Designing a minibinder against a hookworm peptidase A2 domain

The target is a peptidase A2 domain-containing protein from the hookworm Ancylostoma duodenale, and the sequence used may represent just one domain. Its site combines a helical surface rich in methionine with neighbouring strands and loops that offer backbone groups and charged side chains.

Target sequence: MYVEAKVNQRPVSFLLDTGSDMTLLNENVWRSMGAPKLEKTNVVVKNASGSSVKIHGKLWCEFEIKGSRSEGYAYVTPHNSLLGLEWIQKNKNMSYYMRMMVAEVKADQNGNVAIEEVVP

Starting binder, 76 residues: MISEKLKRMVRRMVKIVVENKGEMSDEDKKALKKELKKEIKKLEKLAKETDNENDNDLQLSLIVAIFILKKLIRSL

The predicted pose of the binder on its target:
Amino acid sequence: MYVEAKVNQRPVSFLLDTGSDMTLLNENVWRSMGAPKLEKTNVVVKNASGSSVKIHGKLWCEFEIKGSRSEGYAYVTPHNSLLGLEWIQKNKNMSYYMRMMVAEVKADQNGNVAIEEVVP
Amino acid sequence: MISEKLKRMVRRMVKIVVENKGEMSDEDKKALKKELKKEIKKLEKLAKETDNENDNDLQLSLIVAIFILKKLIRSL
């Protein structure tokens, strides 16, 4: 499933795949934005098979999904653009829906309250 | 417009995985992954069918639900 977004006022199509908690931005999409300067990062991203994903750097973005605006880092990669958990949690509406969908689990004493805690 | 049916289904799946994954056999995990994939396909179809109805809340809730179910599959 693809999610259509505006990222720094440009249309970007993200794959909705849970291989990363971080939002990834394809390097060709980054170039189409004018290749803005990237910040250095030590974040390690692994794909579904457990292999490390190459990260060129991070970019602070304003993003909008279905009329809901927020801000967050995207991590630039030679691989496909992926919508990650961090951007979902920064988006007010999606964060609200996520909390509603996991609310009773959060009430447990085990601390399994966030989806990231379900998937170590 | 998010339905109570959608919320209840996702909450149930999250609860099942969180409470049982440490005790599940490989066969149980495979069966649960199959059920999760079936639910994801239903939600993806609904998201596609309703995309042009200008219901942003429904679309956002479906994106989140699908994300959660996919993450549950990865955890198994």
């Amino acid at each position: 499933m693809y999610v259509e977004a505006k990222v720094n006022q440009r249309p970007v199509s993200f794959l909705l795949d849970t291989g990363s908690d971080m939002t990834l931005l394809n390097e060709n999409v980054w170039r189409s934005m004018g290749a803005p300067k990237l910040e250095k990062t030590n974040v390690v991203v692994k794909n579904a098979s457990g292999s490390s994903v190459k990260i060129h750097g991070k970019l602070w973005c304003e993003f909008e999904i279905k009329g809901s605006r927020s801000e967050g880092y995207a991590y630039v990669t030679p691989h496909n653009s992926l919508l990650g958990l961090e951007w979902i949690q920064k988006n007010k509406n999606m964060s609200y829906y996520m909390r509603m969908m996991v609310a009773e689990v959060k009430a447990d004493q085990n601390g399994n309250v966030a989806i990231e805690e379900v998937v170590p | 417009m998010i339905s109570e049916k959608l919320k209840r289904m996702v909450r149930r799946m999250v609860k099942i995985v969180v409470e049982n994954k440490g005790e599940m056999s490989d066969e149980d995990k495979k069966a649960l992954k199959k059920e999760l994939k079936k639910e994801i396909k239903k939600l993806e179809k609904l998201a596609k069918e309703t995309d042009n109805e200008n219901d942003n809340d429904l679309q956002l809730s479906l994106i989140v639900a699908i994300f959660i179910l996919k993450k549950l599959i990865r955890s198994l």

All structures and outcomes here are computed, and none has been measured.

The binder has three helices. The first lies against the target's Tyr97, Met100, Met101 and Val105, and the second reaches its Met1 and Lys66. The third runs from the target's Lys66, across Met94, Tyr97 and Met98, to the loop spanning Leu16 to Asp21. Swaps always name binder residues, and each candidate is built on and compared with the running best, initially the starting binder.

The first candidate, Val10Ala/Lys15Tyr/Glu19Asp, is predicted to diminish binding sharply. All three swaps lie in the first helix. Ala10 still meets the target's Met101, Tyr15 settles against its Val105, and position 19 stays clear of the interface. The binder's Val18 loses Val105, however, and its Leu60 loses the target's Asn93. Thinner cover over Met101 may contribute, but no swap is isolated.

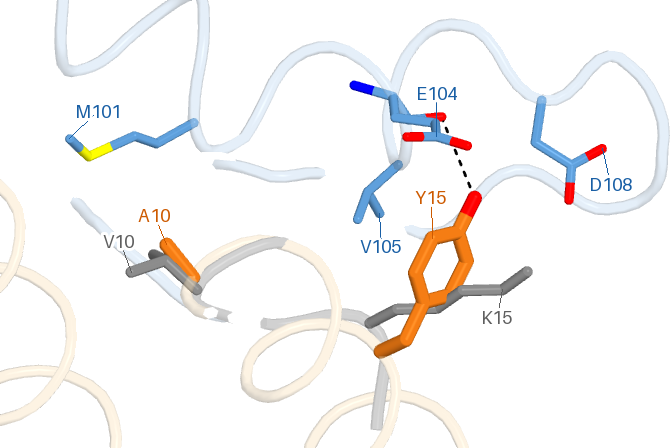
Lys15Tyr and Val10Ala near target Met101, Glu104 and Val105, with old side chains gray, new ones orange and target residues blue. Only one of the repeated predictions is pictured each time, with dashes for its possible hydrogen bonds; the text counts only contacts that most of the models share.

With Ser61Val, in the third helix, the modelled interface improves. Serine touches only the target's Tyr97, whereas valine also reaches Met101 in this model. A small nonpolar side chain probably suits the aromatic ring and methionine better than a hydroxyl does. This becomes the running best.

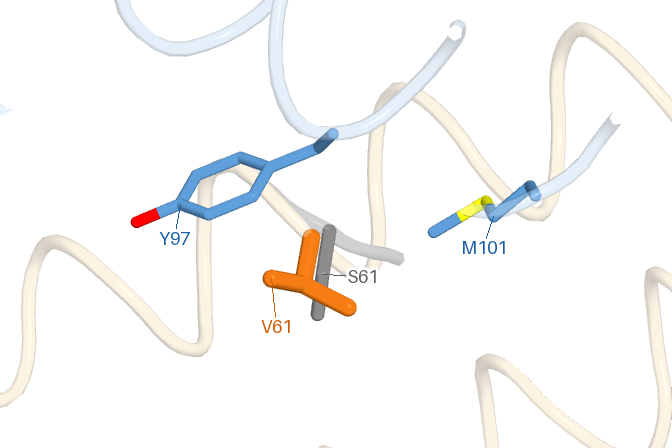
Ser61Val beside target Tyr97 and Met101.

Lys7Ile/Glu19Asn/Arg74Met is predicted to boost binding. Ile7 keeps lysine's contacts with the target's Met100 and Met101, though not Tyr97, while Asn19 remains away from the target. Near the end of the third helix, Met74 retains the target's Ala48 and adds Thr18. Shedding charge beside largely nonpolar groups may help at either 7 or 74. All three swaps are carried forward.

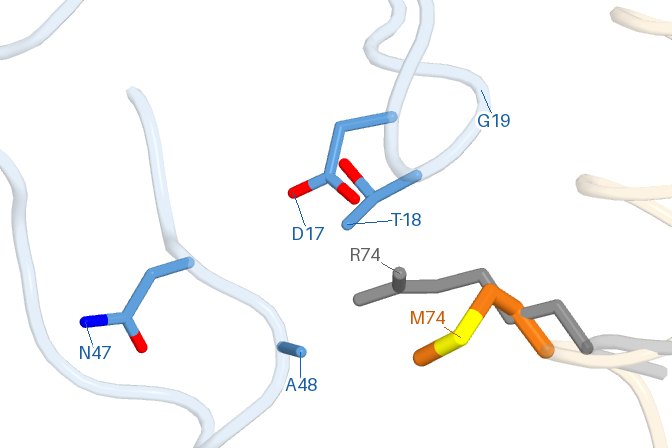
Arg74Met near target Thr18, Gly19 and Ala48.

The modelled interface deteriorates with Asn56Gln/Val64Ile. Ile64 adds the target's Ile88 and Tyr97 to the methionines that valine touches. The longer Gln56, however, gives up asparagine's hydrogen bond to the backbone of target Lys66, and the binder's Asp51 and Gln59 also lose that lysine. This unravelling may outweigh the extra nonpolar contact.

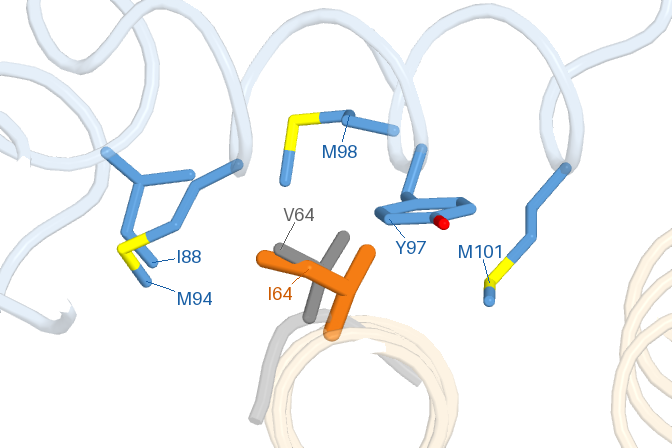
Val64Ile among target Ile88, Met94, Tyr97, Met98 and Met101.

Asp57Val/Phe67Val is predicted to diminish binding. Valine cannot make the hydrogen bond from Asp57 to the target's Tyr97. Phe67 fills a hollow lined by target Leu16, Gly19, Gly84, Leu85, Ile88 and Met98, of which Val67 reaches only Leu16 and Ile88. Either the missing bond or the underfilled hollow could be responsible.

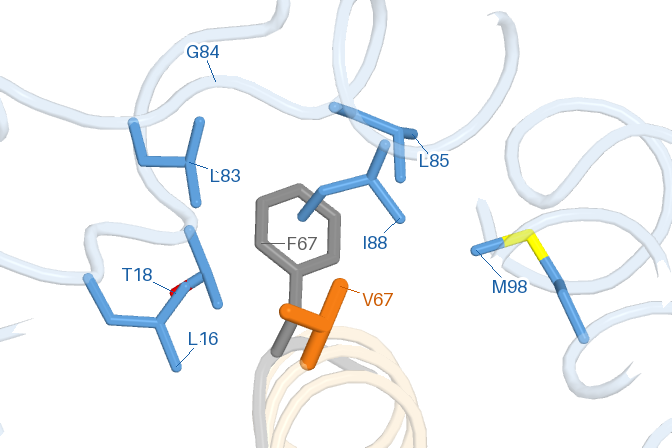
Phe67Val amid target Leu16, Gly84, Leu85, Ile88 and Met98.

Under Asp51Glu/Val64Leu/Ile66Val, the modelled interface deteriorates badly. Glu51, in the second helix, keeps the negative charge but loses the salt bridge to target Lys66, suggesting that length matters too. Leu64 trades the target's Met98 for Tyr97, while Val66 still touches its Met1 and Leu16. The binder's Ala65 and Phe67 also shed contacts, so the third helix may be seated less well.

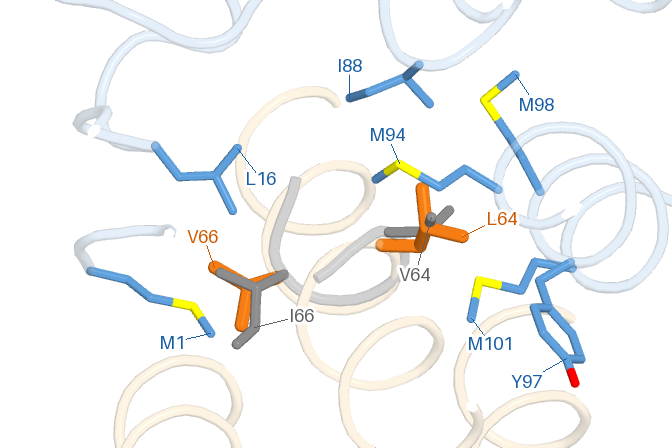
Val64Leu and Ile66Val with target Met1, Leu16, Met94, Tyr97 and Met98.

Ile7Ala/Lys71Ala is predicted to diminish binding. Ala7 still touches the target's Met100 and Met101, but Ala71 loses lysine's salt bridge to target Asp21 and its hydrogen bond to the Gly19 backbone. Hydrogen bonds from the binder's Arg11 and Asp57 vanish as well. These polar losses are a plausible cause, though the smaller residue at 7 may share the blame.

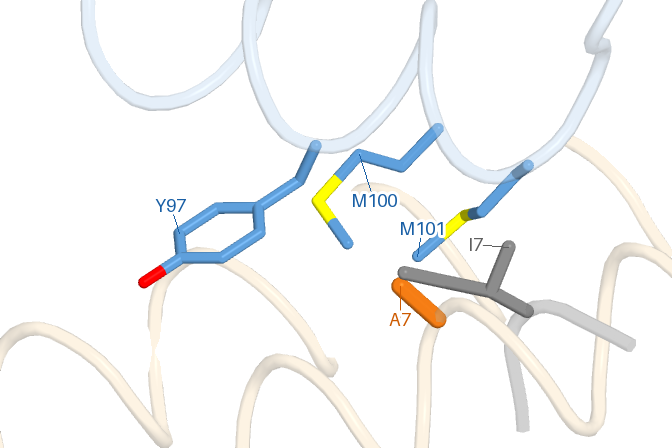
Ile7Ala near target Tyr97, Met100 and Met101.

With Gln59Asn/Val61Leu, the modelled interface deteriorates. Asn59 stays against the target's Lys66, and Leu61 reaches both its Tyr97 and Met101, whereas valine touches only Tyr97 in the running best. Nearby, the binder's Asp57 loses its hydrogen bond to Tyr97 and its Leu60 loses target Asn93. Leucine may be too bulky here, although it is not tested alone.

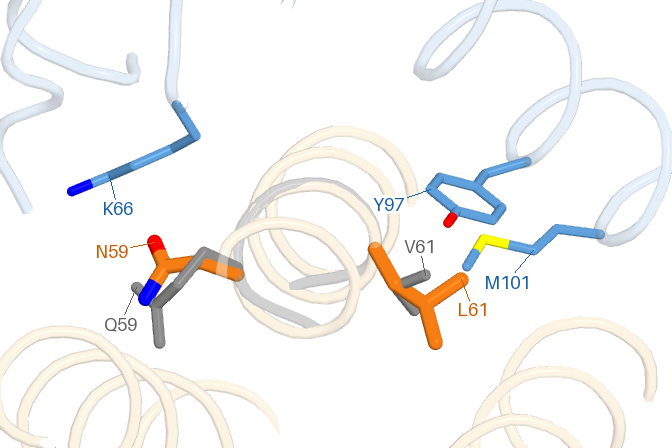
Val61Leu and Gln59Asn with target Lys66, Tyr97 and Met101.

Ile7Asp/Ile66Tyr/Lys71Leu is predicted to diminish binding severely. Asp7 brings a charge to the target's Met100 and Met101 and only grazes them. Leu71 rests against target Gly19 but can neither hydrogen bond to it nor pair with Asp21. Tyr66 gains a hydrogen bond to the backbone of target Met1, while the binder's Lys70 loses its bond to target Leu16. Mismatched chemistry at both 7 and 71 seems a likely contributor.

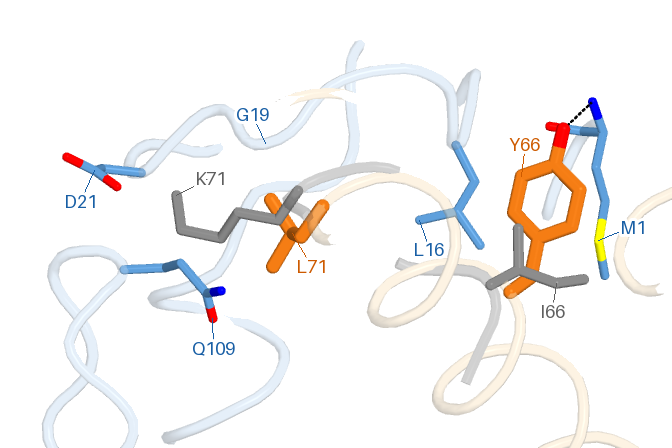
Lys71Leu and Ile66Tyr with target Met1, Leu16, Gly19 and Asp21.

Arg11Lys leaves the modelled interface about as good as before. Arginine hydrogen bonds to the backbone of target Met100; lysine instead forms a salt bridge with its Glu104, and both lie against Met101. One polar link apparently compensates for the other. The running best keeps Arg11.

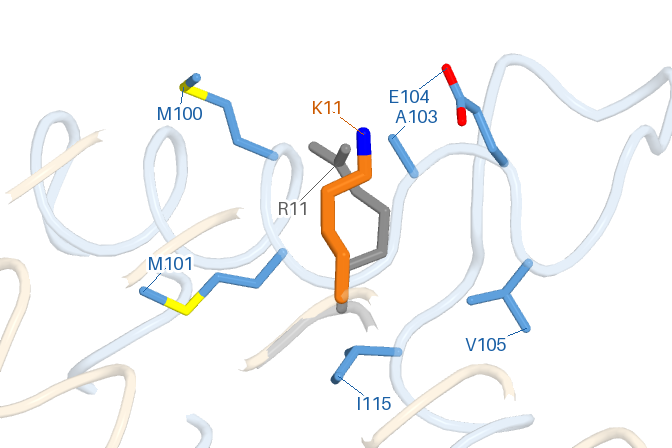
Arg11Lys near target Met100, Met101 and Glu104.

Glu4Gly/Val14Thr/Lys70Met makes little difference to predicted binding and is not kept. Position 4 has no lasting target contact, and position 14 only brushes the surface with either residue. Met70 lies along the target's Leu16 and Asp17 as lysine does, but lacks the hydrogen bond to the Leu16 backbone, which therefore seems dispensable in this combination.

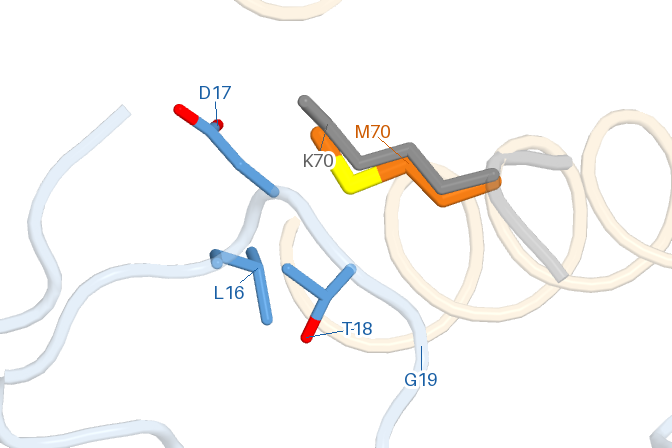
Lys70Met beside target Leu16 and Asp17.

With Ala65Leu alone, the modelled interface deteriorates steeply. Both residues touch the target's Met101, so the contacts do not explain the drop. A reasonable inference is that this third-helix position has too little room for leucine.

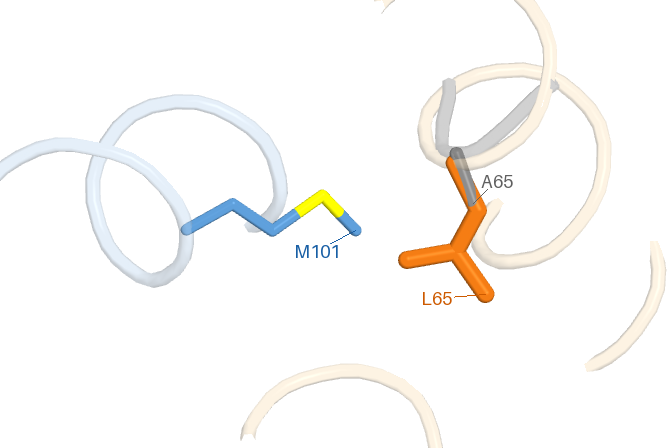
Ala65Leu beside target Met101.

Ile7Met leaves predicted binding essentially unchanged. Methionine keeps the target's Met100 and Met101 and extends to Tyr97, with no evident benefit. Either sizeable nonpolar side chain seems adequate, and Ile7 stays.

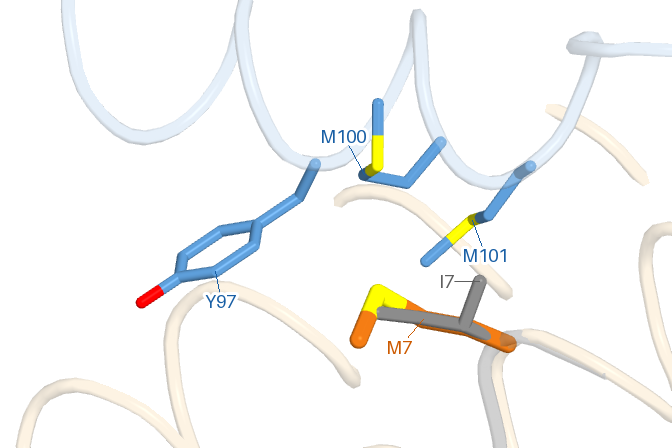
Ile7Met with target Tyr97, Met100 and Met101.

The modelled interface holds level with Leu60Met. Methionine exchanges the target's Ile65 for Ser68 while still touching its Lys66, Asn93, Met94 and Tyr97. This space between strand and helix appears to accept a flexible side chain of similar bulk. Leu60 is retained.

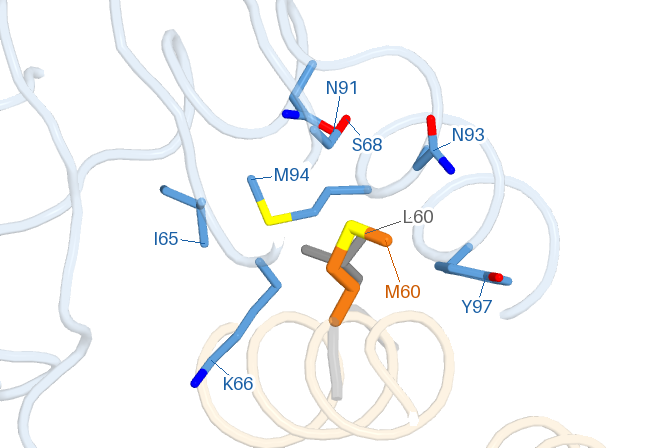
Leu60Met among target Ile65, Lys66, Ser68, Met94 and Tyr97.

Leu32Val/Lys71Arg is predicted to boost binding. Position 32, in the second helix, stays off the interface. Arg71 preserves the links to the target's Gly19 backbone and Asp21 and adds contact with its Val119, while the binder's Arg11 gains a salt bridge to target Glu104. Arginine's broad, charged tip may suit this loop, but an indirect effect of Val32 cannot be excluded. Both swaps enter the running best.

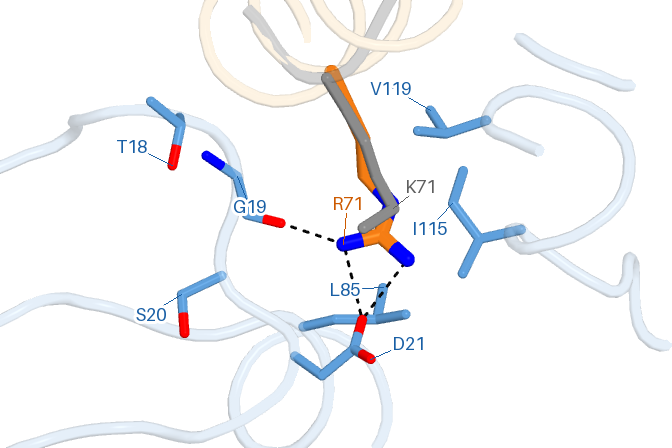
Lys71Arg with target Gly19, Asp21 and Val119.

Asp51Asn/Val64Gln/Arg71Thr is predicted to diminish binding drastically. No reliable placement of the binder emerges, so its new contacts are unknown. The swaps remove the charges that pair with the target's Lys66 and Asp21, and put a polar amide where valine sits among its Met94, Tyr97, Met98 and Met101. Any of these could hurt.

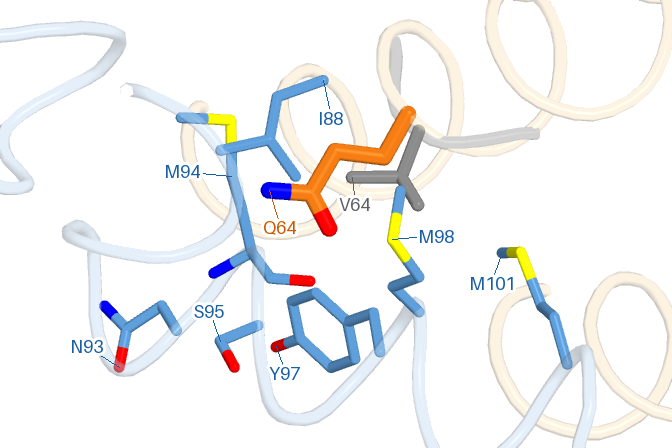
Val64Gln laid onto the earlier design's pose, near target Met94, Tyr97, Met98 and Met101.

The modelled interface deteriorates greatly with Leu60Ile/Lys70Tyr/Arg71Tyr. Ile60 trades the target's Ile65 for Asn93, and Tyr70 loses the hydrogen bond to its Leu16 backbone. Tyr71 touches target Leu85 and hydrogen bonds to Asp21, but the salt bridge and the bond to Gly19 are gone. The binder's Arg11 and Asn56 also lose polar links. Neutral rings may be poor substitutes for flexible, charged side chains beside this acidic loop.

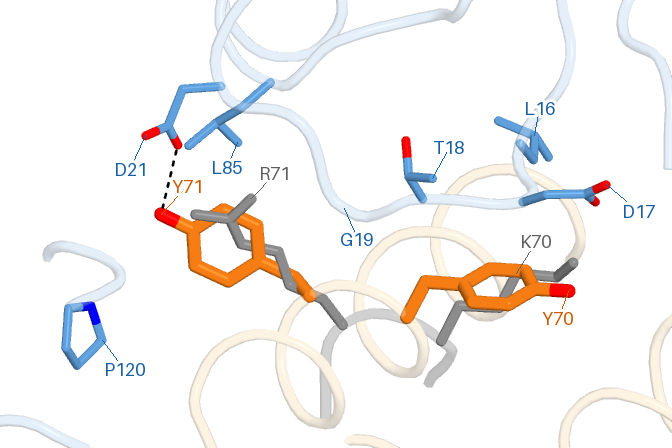
Arg71Tyr and Lys70Tyr with target Leu16, Asp17, Gly19, Asp21 and Leu85.

Arg11Ile/Glu44Gln/Leu60Ser is predicted to diminish binding. Ile11 keeps the target's Met101 but forfeits the links to its Met100 backbone and Glu104. Gln44 meets target Met1 just as glutamate does. Ser60 touches only the target's Tyr97, abandoning Ile65, Lys66 and Met94. Lost polar links at 11 and lost bulk at 60 are both credible causes.

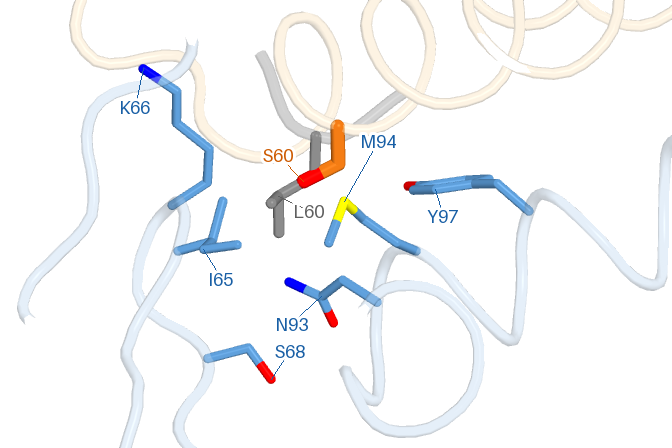
Leu60Ser near target Ile65, Lys66, Met94 and Tyr97.

The best design overall carries Lys7Ile/Glu19Asn/Leu32Val/Ser61Val/Lys71Arg/Arg74Met. It is predicted to bind far better than the starting binder, and its interface is modelled with confidence.

Final sequence: MISEKLIRMVRRMVKIVVNNKGEMSDEDKKAVKKELKKEIKKLEKLAKETDNENDNDLQLVLIVAIFILKRLIMSL

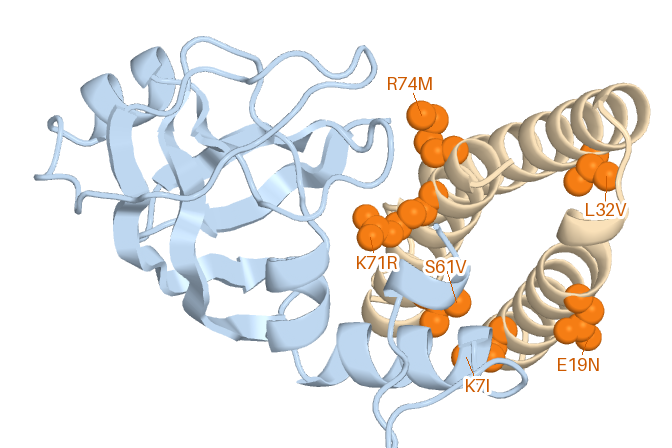
The final complex, with the target pale blue, the binder pale orange and side chains that differ from the start as orange spheres.

The predictions favor a nonpolar core of well-matched size, carried mainly by the binder's third helix. That means leucine or methionine at 60, valine at 61 and 64 and alanine at 65 against the target's Met94 to Met101 surface, with phenylalanine at 67 in the hollow by its Leu85 and Ile88. From the first helix, isoleucine or methionine at 7 covers the target's Met100 and Met101. Around this core they favor polar anchors: the binder's Asp51 and Asn56 for target Lys66, Asp57 for target Tyr97, arginine or lysine at 11 near target Glu104, and a positive side chain at 71, probably best arginine, for target Asp21 and Gly19.

The clearest thing to avoid is leucine's bulk at 65. The predictions also disfavor designs with aspartate at 7, a larger or polar residue at 64, small residues at 60 or 67, longer side chains at 51 or 56, or no charge at 71, though these lessons come from combined swaps and are less certain.